User: The target is a DUF3168 domain-containing protein from Tsukamurella: MTVRVQVDPMPAMRDWLRANMPAAGWVRATLPTDWTPKAAAGVILSDDGGPAEYPIRTTHTVRITAWGGDKTTVRDLAAEAAGRLVDGRPPGIVHTSKRASAVLDARDQGTGAYLASVLITSQARMKDL

The starting design is a 90-residue minibinder: SQELLKHLNKISYEELKIFIPKFAKLSKEYGGENEKIFEILAKELPPEFKELFDYLLKQGISIVKADPEKNEITFLYKDGSKLIVSPSPN

In silico complex, binder last:
Amino acid sequence: MTVRVQVDPMPAMRDWLRANMPAAGWVRATLPTDWTPKAAAGVILSDDGGPAEYPIRTTHTVRITAWGGDKTTVRDLAAEAAGRLVDGRPPGIVHTSKRASAVLDARDQGTGAYLASVLITSQARMKDL
Amino acid sequence: SQELLKHLNKISYEELKIFIPKFAKLSKEYGGENEKIFEILAKELPPEFKELFDYLLKQGISIVKADPEKNEITFLYKDGSKLIVSPSPN
């Protein structure tokens, strides 16, 4: 008899993407401290949640948000991050759907920051307690 | 900004393409009154739009422009800052 527990997949996914995507200046859960549009462009991976199916897997809507100083940079970062995560096998990820959301471009007029956002869906493995 | 994008990313590109011209037309008819336009569109569009509209009203965020030619939506926050969002096909 073995208790199965959920595992947070996000640290491993961020570490994997950081190692496999040299175009991203950083891959993090939050913006770097004092980040501005003149700083290095990078990618945030966020866990928007999803159901758990004991004892096997959790499903995660993963939001990819690229931050940068121009529209082309952030679109390219978001698209590449999505493509790599869909094609790749980060540790602990069983499957990532080949369907991604539309890419949303955004611009914050106050700061001049450009953003691009896209969703993917990944299934993560549970572990024995 | 990220919370708004979270709601918007739940909506497909095809649905956003339909939404933008519908909002633009109704905005001309109702003088940009978001609450009235949202009430009408929530009945015509998938439920993710009602979730978005409820979020916008709760946060005091308004849609001040939906531009079919530029494929853009401009959101105005309570503090006067603006976020301009454009969907793209995958």

How does it sit on the target?

Advisor: All structures and binding effects here are computed, not measured. The binder's third strand and following loop pair with the target's backbone between Val103 and Gln109. From the binder's first helix, Leu5, Leu8 and Asn9 gather around target Leu104, while Lys6 lies against target Asp48 and Arg63.

User: What do the binder edits Lys6His and Ile84Pro do?

Advisor: They are predicted to be very harmful, and no reliable pose emerges. Binder Ile84 had a backbone hydrogen bond with target Arg107. Proline lacks an amide hydrogen and may disrupt that pairing, though losing Lys6 could also matter.

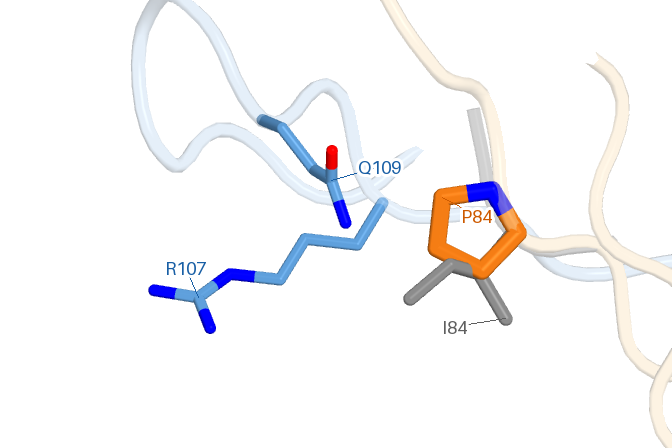
Ile84Pro near target Arg107 and Gln109, with the old side chain gray, the new orange and target residues blue. Dashes in these pictures mark polar contacts in a single prediction; the text goes by what most predictions agree on, which may be fewer bonds.

User: And Ile84Val with Val85Tyr?

Advisor: This is a far poorer predicted binder, again without a dependable pose. Binder Ile84 rested against target Gln109, and Val85 against target Leu104. Either replacement might spoil the strand's fit.

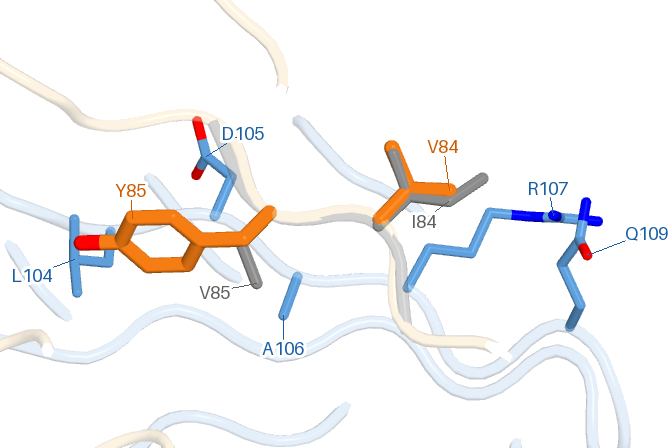
Ile84Val and Val85Tyr laid onto the earlier pose, near target Leu104, Arg107 and Gln109.

User: What about Gln2Trp with Lys10Met?

Advisor: The pair is predicted to be harmless but no help, so it is not kept. Binder position 2 gives up only faint contacts, and position 10 still just grazes target Leu119.

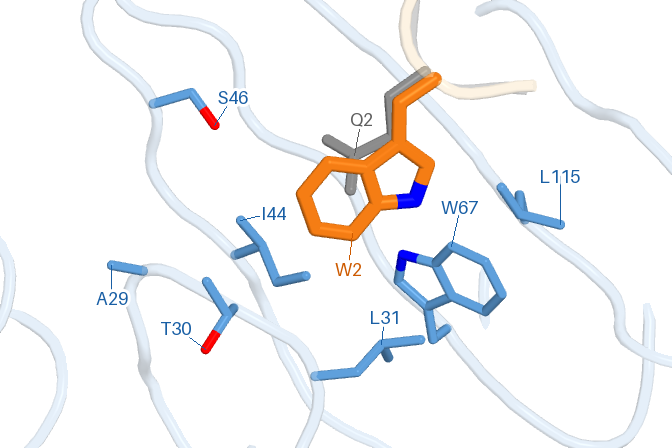
Gln2Trp near target Ile44, Ser46 and Trp67.

User: What do Leu83Gln and Ser88Glu do?

Advisor: That variant is predicted to bind far worse, with no reliable pose. Binder Leu83 covered target Ala106 and Asp108, and binder Ser88 hydrogen-bonded to target Asp105. Glutamine may weaken the nonpolar contact, while glutamate may repel the aspartate.

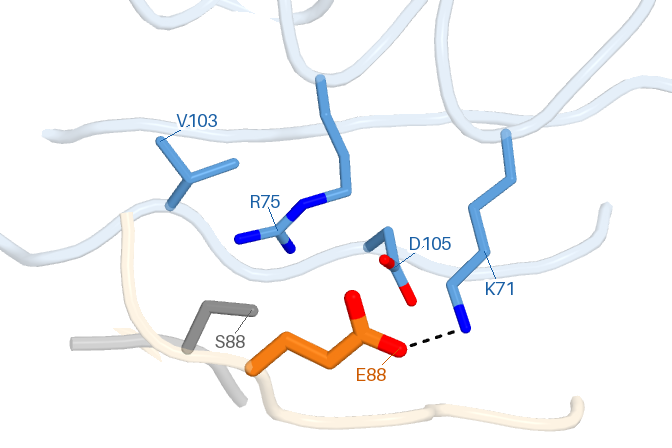
Ser88Glu near target Lys71, Arg75, Val103 and Asp105.

User: How does Asp79Asn fare?

Advisor: It outperforms the start in silico and becomes the parent sequence, the base for further edits. It removes a negative charge from a binder loop, but neither residue contacts the target steadily, so the contacts don't explain the gain.

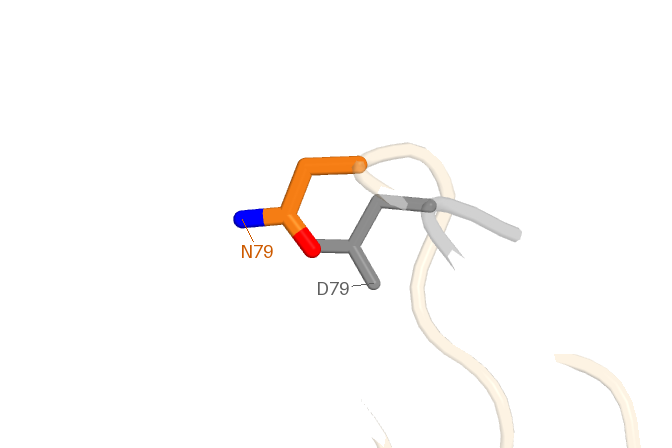
Asp79Asn, with no target residue close enough to draw.

User: What does Ser1Trp do?

Advisor: It underperforms the parent sequence in silico. Serine only brushed target Asp108, whereas tryptophan lies against it and forms a hydrogen bond. However, binder Lys6 loses target Arg63 and binder Asn9 loses target Leu104, which may outweigh that gain.

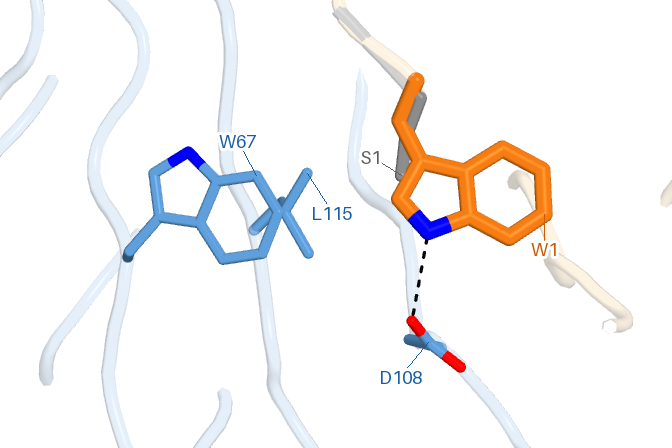
Ser1Trp near target Trp67, Asp108 and Leu115.

User: And Gln2Asp with Asn9His?

Advisor: This is a far better predicted binder, and both edits enter the parent sequence. Binder Gln2 had a backbone hydrogen bond to target Arg63; Asp2 forms a salt bridge with it and hydrogen-bonds to target Thr65. Binder His9 keeps asparagine's contacts with target Leu104, Ser117 and Leu119, adding Arg63 and Val118. Charge pairing and a broader polar side chain may both help, but this step cannot separate them.

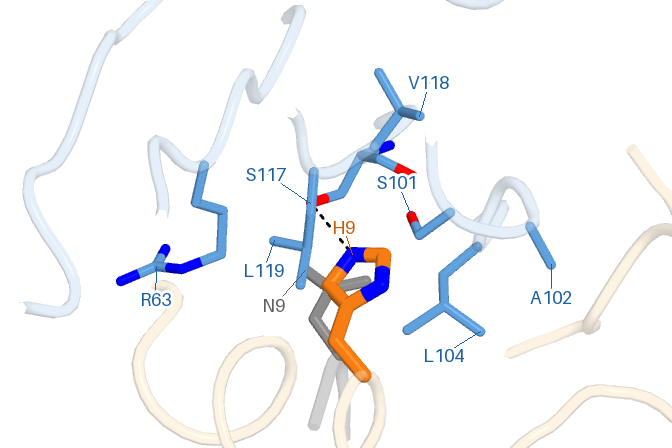
Asn9His near target Arg63, Leu104, Ser117, Val118 and Leu119.

User: What about Lys6Arg with Leu83Tyr?

Advisor: They are predicted to be very harmful. Binder Arg6 keeps target Asp48 but loses Arg63. Binder Tyr83 hydrogen-bonds to target Asp108 but leaves Ala106, and binder Val85 loses target Leu104, suggesting a less snug strand.

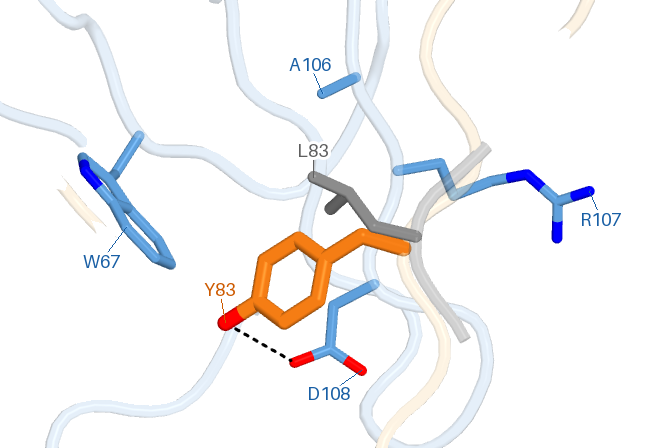
Leu83Tyr near target Trp67, Ala106 and Asp108.

User: How does Ser88Lys do?

Advisor: It is predicted to bind worse. Serine hydrogen-bonded to target Arg75, Asp105 and the Val103 backbone. Lysine trades these for a salt bridge with Asp105 and approaches target Lys71, where like charges may repel.

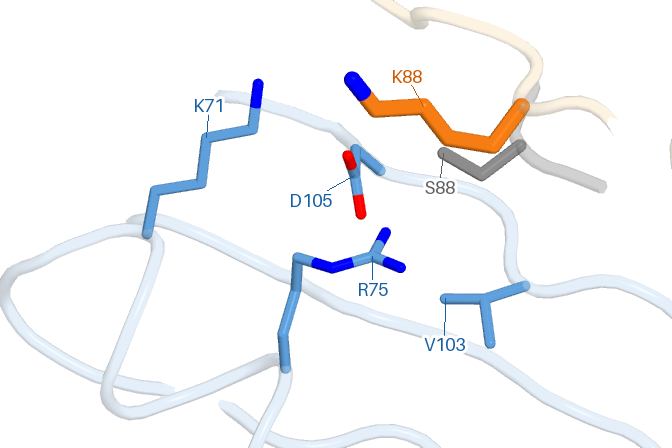
Ser88Lys near target Lys71, Arg75, Val103 and Asp105.

User: And Val85Tyr with Asn90Trp?

Advisor: The variant greatly underperforms in silico. Binder Tyr85 still meets target Leu104, and position 90, previously barely engaged, reaches target Arg75. Yet binder Ser88 loses its bond to Arg75, and the helix loses contacts too, so the added bulk may unsettle the interface.

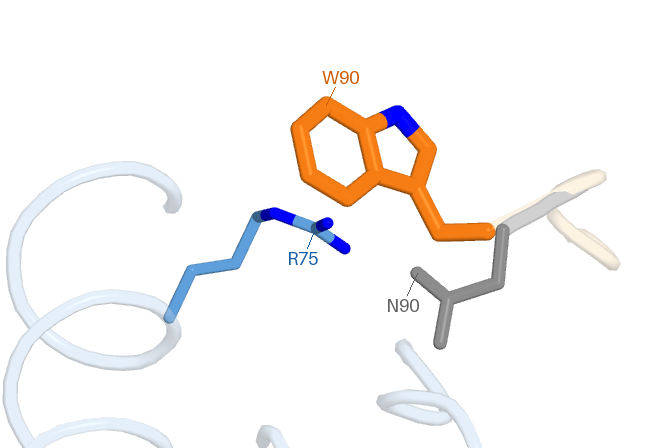
Asn90Trp near target Arg75, with the old binder laid onto the new pose.

User: What do Asp2Tyr and Leu83Tyr do?

Advisor: They give a far poorer predicted binder. Binder position 2 exchanges its salt bridge and hydrogen bond for contact with target Ile44 and Trp67, while Tyr83 again leaves target Ala106. Either loss could contribute.

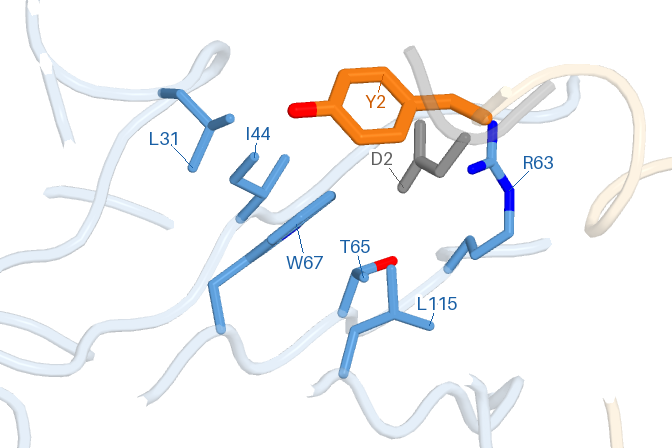
Asp2Tyr near target Ile44, Arg63, Thr65 and Trp67.

User: And Lys6Arg with Lys82Tyr?

Advisor: This step is predicted to be harmful. Binder Arg6 retains target Asp48 and Arg63 this time. Binder Tyr82 keeps the backbone bond to target Gln109 but no longer rests against it. Neither edit can be singled out.

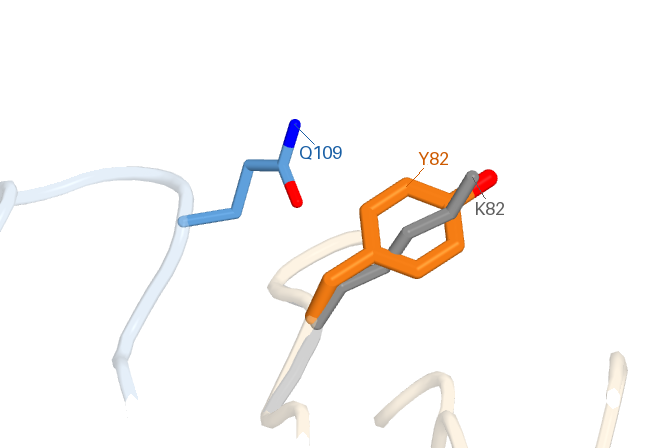
Lys82Tyr beside target Gln109.

User: What about Leu83Ala with Asn90Val?

Advisor: Predicted binding is far worse. Binder Ala83 loses leucine's contacts with target Ala106 and Asp108, probably because it is too short. Position 90 remains peripheral, although its edit may contribute.

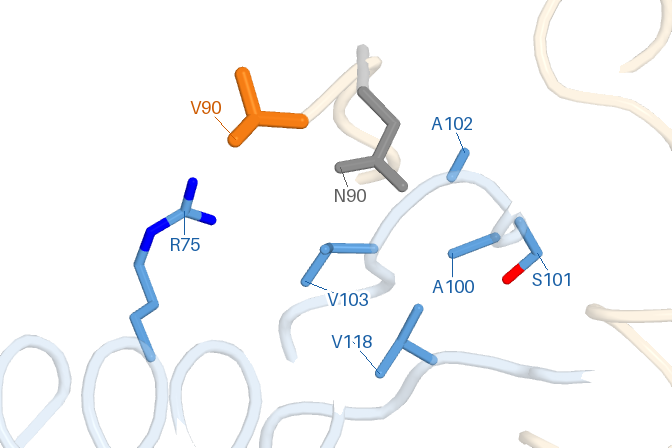
Asn90Val near target Ser101, Ala102 and Val103.

User: How do Leu8Met and Leu83Pro fare?

Advisor: They underperform badly in silico. Binder Met8, like leucine, only skims target Leu104. Binder Pro83 loses target Ala106 and Asp108, and neighbouring Lys82 loses its backbone bond to target Gln109, consistent with proline distorting the strand.

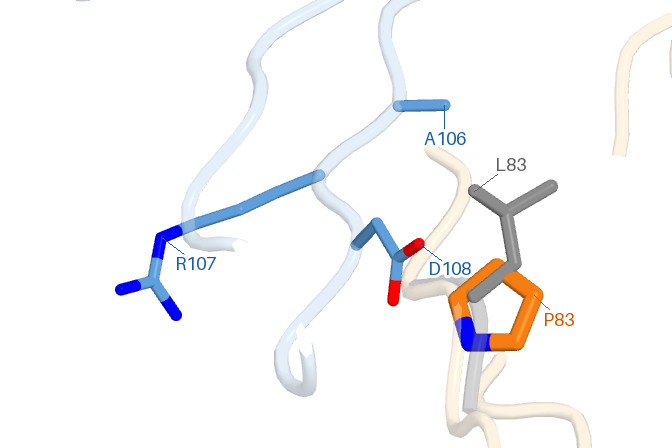
Leu83Pro near target Ala106, Arg107 and Asp108.

User: And Val85Ile with Ser88Gln?

Advisor: This is a poorer predicted binder. Binder position 85 shifts from target Leu104 to Ala106. Binder Gln88 loses serine's hydrogen bonds, perhaps because it is too long for that spot.

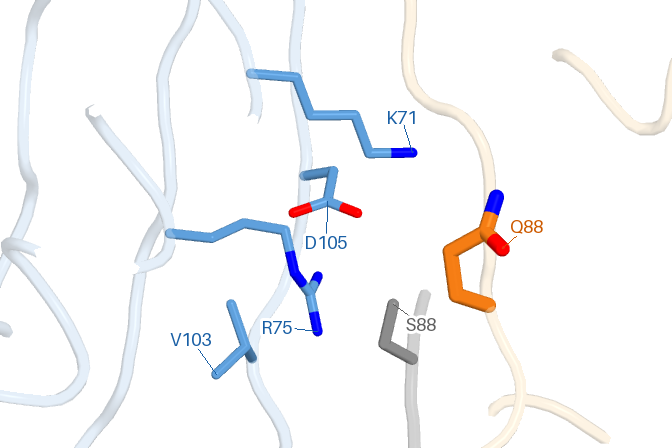
Ser88Gln near target Lys71, Arg75, Val103 and Asp105.

User: What do Leu8Ile and Glu33Asn do?

Advisor: They are predicted to be helpful, and both join the parent sequence. Binder Ile8 settles against target Leu104, which leucine only skimmed, although binder Val85 loses that contact and His9 loses its bond to the target Ser117 backbone. Isoleucine's branching may fit better, but binder Asn33, despite lacking steady target contact, could share the credit.

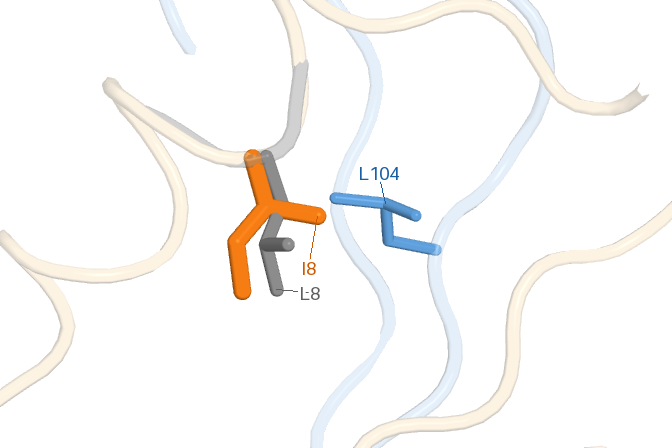
Leu8Ile beside target Leu104.

User: What about Lys6Leu?

Advisor: It is predicted to bind worse. Leucine still touches target Asp48 but cannot complement its charge, a plausible cost. Binder positions 6 and 9 both lose target Arg63, and binder Ser88 loses its bonds to target Arg75 and Val103.

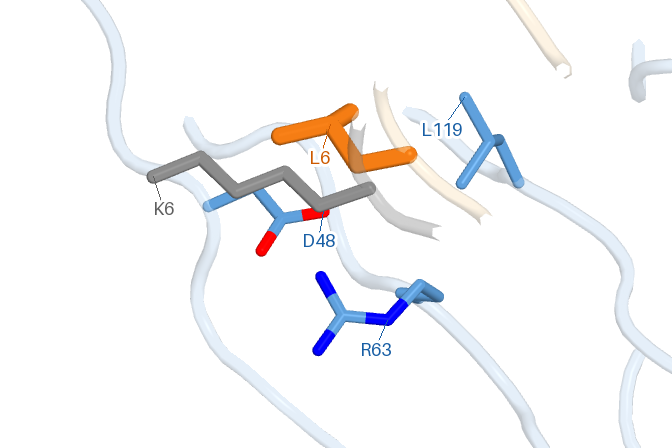
Lys6Leu near target Asp48, Arg63 and Leu119.

User: And Lys82Tyr with Leu83Trp?

Advisor: They perform about the same in silico, so the parent sequence stays. Binder Tyr82 preserves the backbone bond to target Gln109. Binder Trp83 leaves target Ala106 but reaches Trp67 and Leu115 and hydrogen-bonds to Asp108, which may compensate.

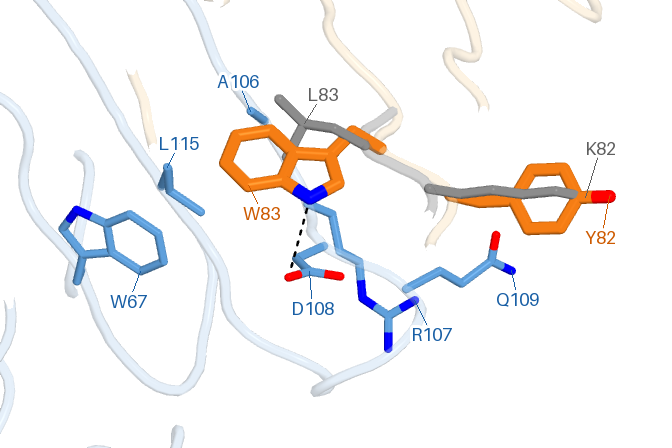
Leu83Trp and Lys82Tyr near target Trp67, Asp108, Gln109 and Leu115.

User: Which design is best overall?

Advisor: The one carrying Gln2Asp, Leu8Ile, Asn9His, Glu33Asn and Asp79Asn is a far better predicted binder than the start, with a confidently modelled interface: SDELLKHIHKISYEELKIFIPKFAKLSKEYGGNNEKIFEILAKELPPEFKELFDYLLKQGISIVKADPEKNEITFLYKNGSKLIVSPSPN

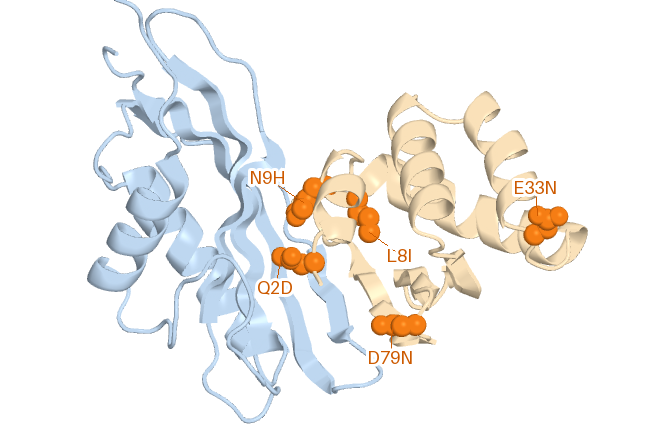
The final complex, with the target pale blue, the binder pale orange and changed side chains as orange spheres.

User: What does this target want from a binder?

Advisor: The predictions favor backbone pairing through binder positions 82, 84, 86 and 88, with nonpolar Leu5 and Ile8 against target Leu104. Around target Arg63, they favor an acidic residue at binder position 2, lysine at 6 beside target Asp48, and histidine at 9 reaching target Ser117. Binder position 83 suits leucine, with tryptophan tolerated alongside Tyr82, and 88 suits a small, hydrogen-bonding serine.

They disfavor tryptophan at 1, leucine at 6 and lysine at 88. With less certainty, since these came in pairs, they also disfavor proline in the strand, arginine at 6, alanine, glutamine or tyrosine at 83, and larger residues at 85 or 88.